# Nanobody variants against a Bacteroidota type I restriction enzyme R protein N-terminal domain-containing protein

Target sequence: MTTDFPPLNLPDATLQTRTGPSGKPEVLCLARKKWVALEPEEWVRQHVLAFLSESLGYPLGCMAVEHRLTLNGMPRRADVVCFTADQTPRLLVECKAPNVALSQDAVNQAARYNLVLKVPALLVTNGMQHAAYEVDPGGVSRPLQALPPCP

Starting nanobody (VHH), numbered sequentially: QVQLVESGGGLVQAGGSLRLSCAASGFTSSIGAMAWFRRAPGKEREFVAAILVNLGTTYYADSVKGRFTISRDHAKNTVSLQMNSLRPEDTAVYYCAAALKPSGKYYRASGYAYWGQGTRVTVSA

Every structure and binding effect described here is predicted by computation rather than measured.

## G56A + P102R

In the binder, G56 of CDR2 only grazes target Q145 and A146, while P102 of CDR3 rests against target N9. With both replaced, the variant is far inferior to the starting design by the score. It has no reliable pose, and the effects of the two substitutions cannot be separated.

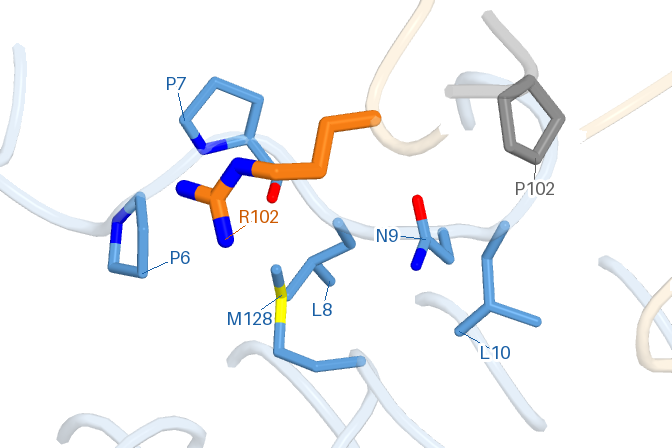
P102R is overlaid on the earlier pose near target P7, N9 and L10, with the old side chain gray, the new one orange and target residues blue. Only one of the repeated predictions is pictured each time, with dashes for its possible hydrogen bonds; the description keeps to bonds found in a majority of the models.

## G104F

The backbone of binder G104, in CDR3, hydrogen-bonds to target D12. Phenylalanine here gives a far poorer predicted binder. The variant cannot be placed with confidence, possibly because a rigid, nonpolar ring fits badly beside this acidic loop residue.

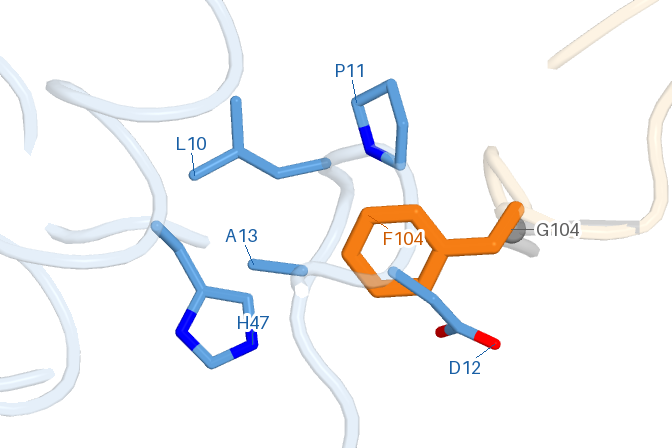
G104F is overlaid on the earlier pose near target P11, D12 and H47.

## P102V

Valine replaces the binder proline that lies against target N9. By the score, the variant is far inferior, and its pose is uncertain. Valine is similar in size and also nonpolar, so proline's contribution may lie in restraining the CDR3 backbone.

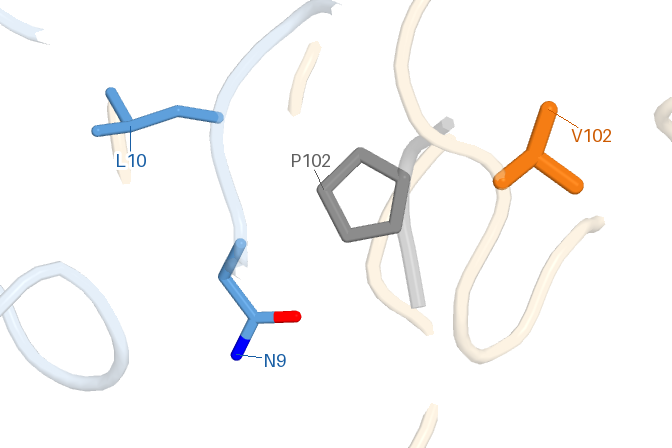
P102V is overlaid on the earlier pose beside target N9 and L10.

## L55F

Binder L55, in CDR2, sits against F51 in a target helix and H130 in a target strand. The phenylalanine variant is a poorer predicted binder. No dependable pose emerges, but the result suggests that shape matters here as well as hydrophobicity.

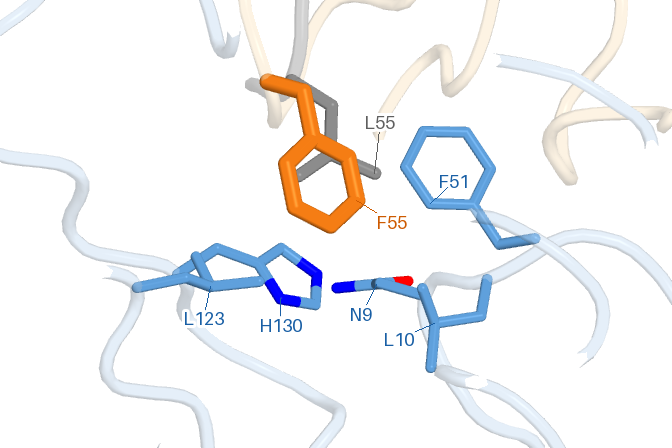
L55F is shown with target L10, F51, L123 and H130.

## L55H

The same binder leucine, in contact with target F51 and H130, becomes histidine. This variant is far inferior by the score and lacks a credible pose. A polar ring is probably a poor substitute for aliphatic packing against these two residues.

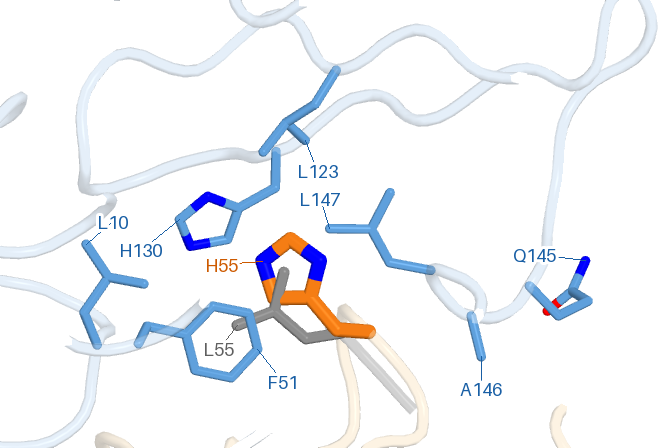
L55H is overlaid on the earlier pose near target F51, H130 and L147.

## G104R

Arginine replaces binder G104, whose contact is a backbone hydrogen bond to target D12. The variant is a better predicted binder than the starting design and becomes the incumbent.

R104 hydrogen-bonds to target T14 and forms a salt bridge with target E54. Elsewhere, binder K101 gains a salt bridge with target D12, and binder L55 and P102 both meet target L10. A flexible, charged side chain apparently suits this polar patch better than phenylalanine does, although the other new contacts may also contribute.

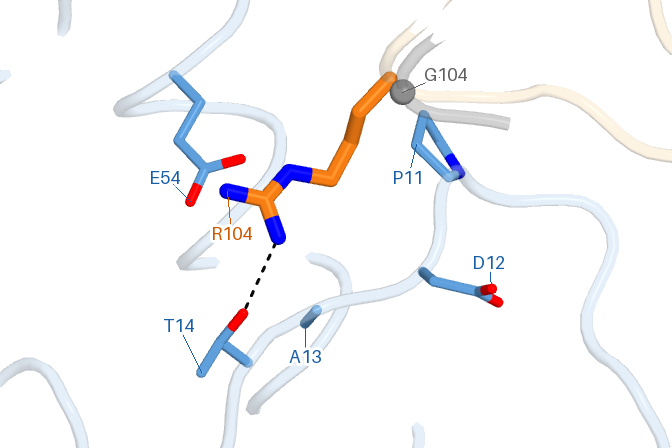
G104R is shown in superposition near target D12, T14 and E54.

## T57A + S103A

Binder T57, in CDR2, leans on target F51, whereas binder S103, in CDR3, only brushes target P11. Changing both to alanine leaves the variant far inferior to the incumbent by the score, with no trustworthy pose. Lost packing against F51 is a plausible cause, but neither substitution is tested alone.

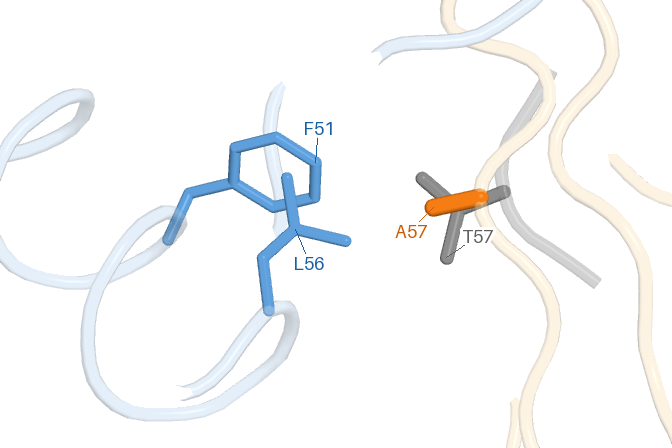
T57A is shown with target F51 and L56.

## Y59N + R104F

Binder Y59, in CDR2, lies against target S55 and hydrogen-bonds to it, while binder R104 engages target T14 and E54. The double substitution yields a far poorer predicted binder that cannot be reliably positioned. Asparagine may be too short to reach S55, and phenylalanine cannot reproduce arginine's polar contacts; either could account for the decline.

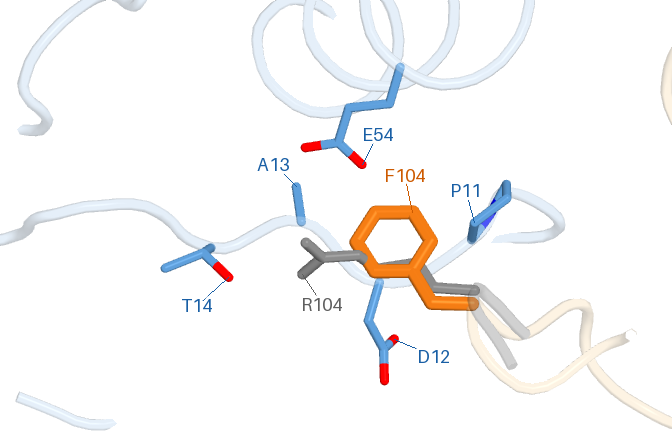
R104F is overlaid on the earlier pose near target D12, T14 and E54.

## K101R

In CDR3, binder K101 forms a salt bridge with target D12 and a hydrogen bond to the backbone of target L10. The arginine variant is superior by the score, so the incumbent now carries K101R + G104R.

R101 lies against target P7 in place of those polar interactions, and binder L55 loses its contact with target L10. The flat guanidinium group may pack well on the proline ring, but the contacts alone do not explain the gain.

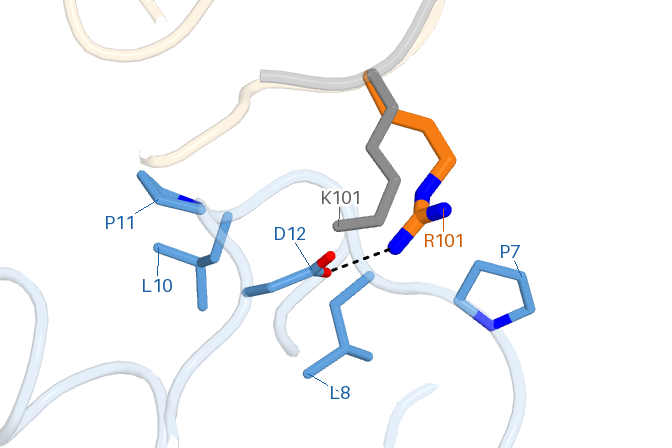
K101R is shown with target P7, L10 and D12.

## P102H

In the incumbent, binder P102 nestles against target N9, L10 and P11. Histidine at this position makes a far poorer predicted binder. Its pose is unresolved; the larger side chain may crowd the target loop while CDR3 loses proline's restraint.

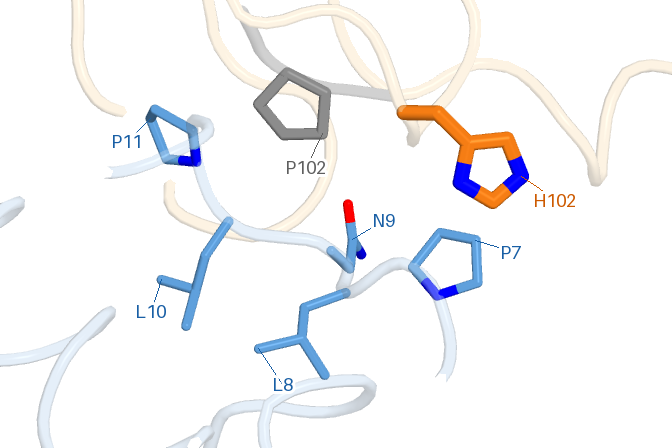
P102H is overlaid on the earlier pose beside target N9, L10 and P11.

## L55G + Y59K

These substitutions remove the binder leucine side chain that touches target F51 and H130, and put lysine in place of the tyrosine bonded to target S55. The result is far inferior by the score and has no convincing pose. Both changes probably disturb CDR2 contacts, though their separate shares are unknown.

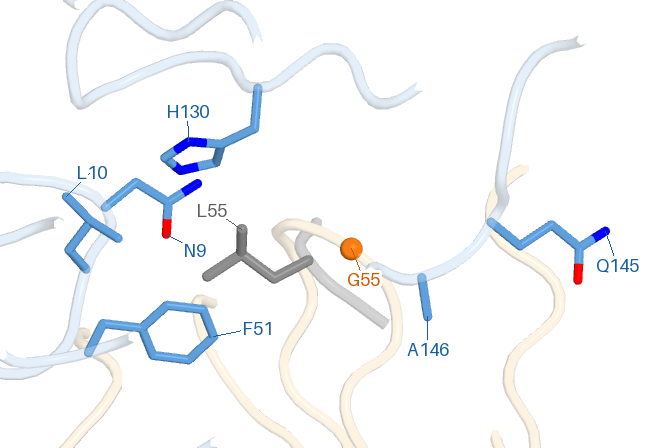
L55G is overlaid on the earlier pose near target F51 and H130.

## P102W

Tryptophan takes the place of binder P102, which contacts target N9, L10 and P11. The variant is a far poorer predicted binder than the incumbent, and its placement is uncertain. Bulk may contribute, but the similar result with compact valine points to a need for proline's particular geometry.

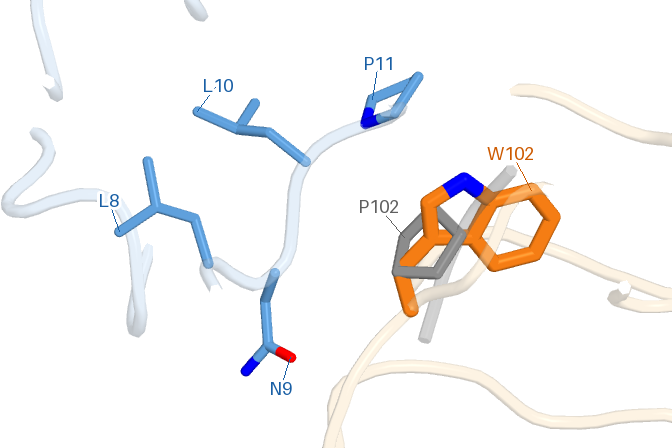
P102W is shown with target L8, N9, L10 and P11.

## L55K + R104H

Binder L55 contacts target F51 and H130, while binder R104 rests on target D12 and makes polar contacts with target T14 and E54. Replacing both gives a variant that is far inferior by the score, without a reliable pose. Lysine may bring charge into a largely nonpolar contact, and the shorter, mostly neutral histidine is unlikely to keep the salt bridge. Neither effect is isolated.

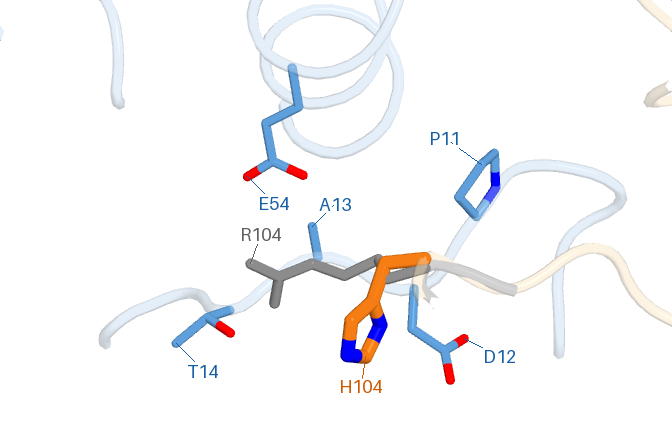
R104H is overlaid on the earlier pose near target D12, T14 and E54.

## G56K

Binder G56 makes only glancing contact with target Q145 and A146. Lysine here produces a far poorer predicted binder.

K56 packs against both target residues, but binder L52, in CDR2, loses its packing with target P11, as does binder R104 with target D12. Accommodating the long side chain may shift the nanobody at the expense of more useful contacts.

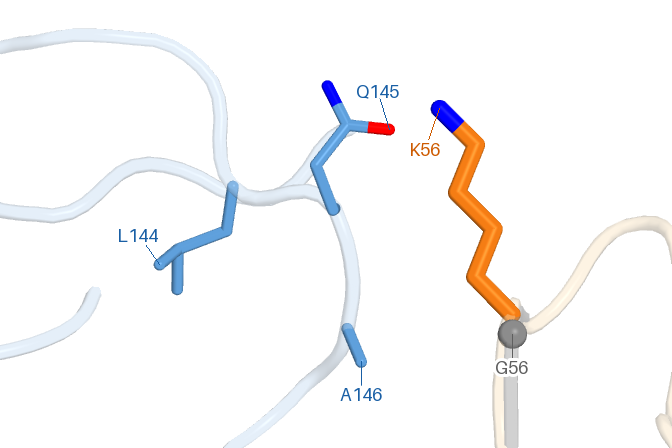
G56K is shown with target L144, Q145 and A146.

## N54D + R104S

In the incumbent, CDR2 residue N54 only skims target N9, M128 and H130, while binder R104 engages target D12, T14 and E54. With both substitutions, the variant is superior by the score and becomes the incumbent, retaining K101R.

D54 hydrogen-bonds to target N9, and S104 hydrogen-bonds to target D12 through both its backbone and its side chain. These bonds to a single target loop may outweigh the lost T14 and E54 contacts, but neither substitution can be credited alone.

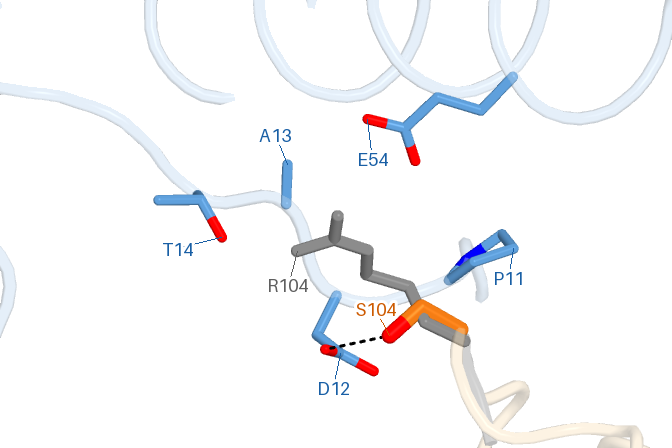
R104S is shown with target D12, T14 and E54.

## L55S

Serine replaces binder L55, which still sits against target F51 and H130. The variant is a far poorer predicted binder, and no dependable pose is found. A small polar side chain presumably leaves the space beside these rings unfilled.

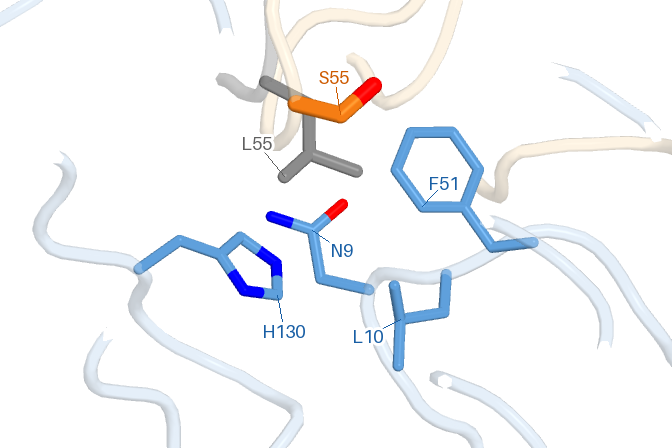
L55S is overlaid on the earlier pose near target F51 and H130.

## Final design and predicted preferences

The best design carries N54D + K101R + G104S relative to the start. It is a far better predicted binder than the starting nanobody, and its interface is modelled with moderate confidence.

Final sequence: QVQLVESGGGLVQAGGSLRLSCAASGFTSSIGAMAWFRRAPGKEREFVAAILVDLGTTYYADSVKGRFTISRDHAKNTVSLQMNSLRPEDTAVYYCAAALRPSSKYYRASGYAYWGQGTRVTVSA

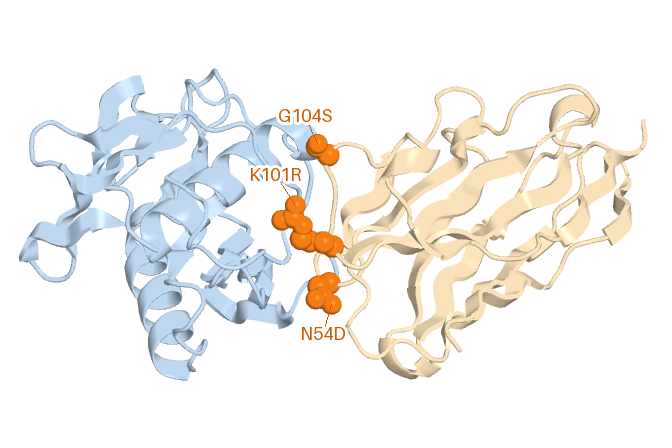
The final complex shows the target in pale blue and the binder in pale orange, with side chains that differ from the start as orange spheres.

In CDR2, the predictions favor aliphatic packing around target F51. Binder L55 contacts F51 and H130, and ranks above the aromatic and polar replacements tested singly. Binder T57 and L52 also meet F51, with L52 reaching target P11, while binder Y59 offers a ring and a hydrogen bond to target S55. Support for these three is less direct, since T57 and Y59 change only in double substitutions and L52 is never varied.

Along the target loop from P7 to D12, the predictions favor arginine at binder position 101, against P7, and proline at 102, against N9, L10 and P11. They also favor hydrogen-bonding side chains, with binder D54 and S104 together addressing target N9 and D12. Arginine at 104 is an alternative that improves on glycine.

The predictions argue against replacing binder L55 or P102, putting phenylalanine at 104, or exchanging G56 for lysine, whose added local contacts come with losses elsewhere in the interface.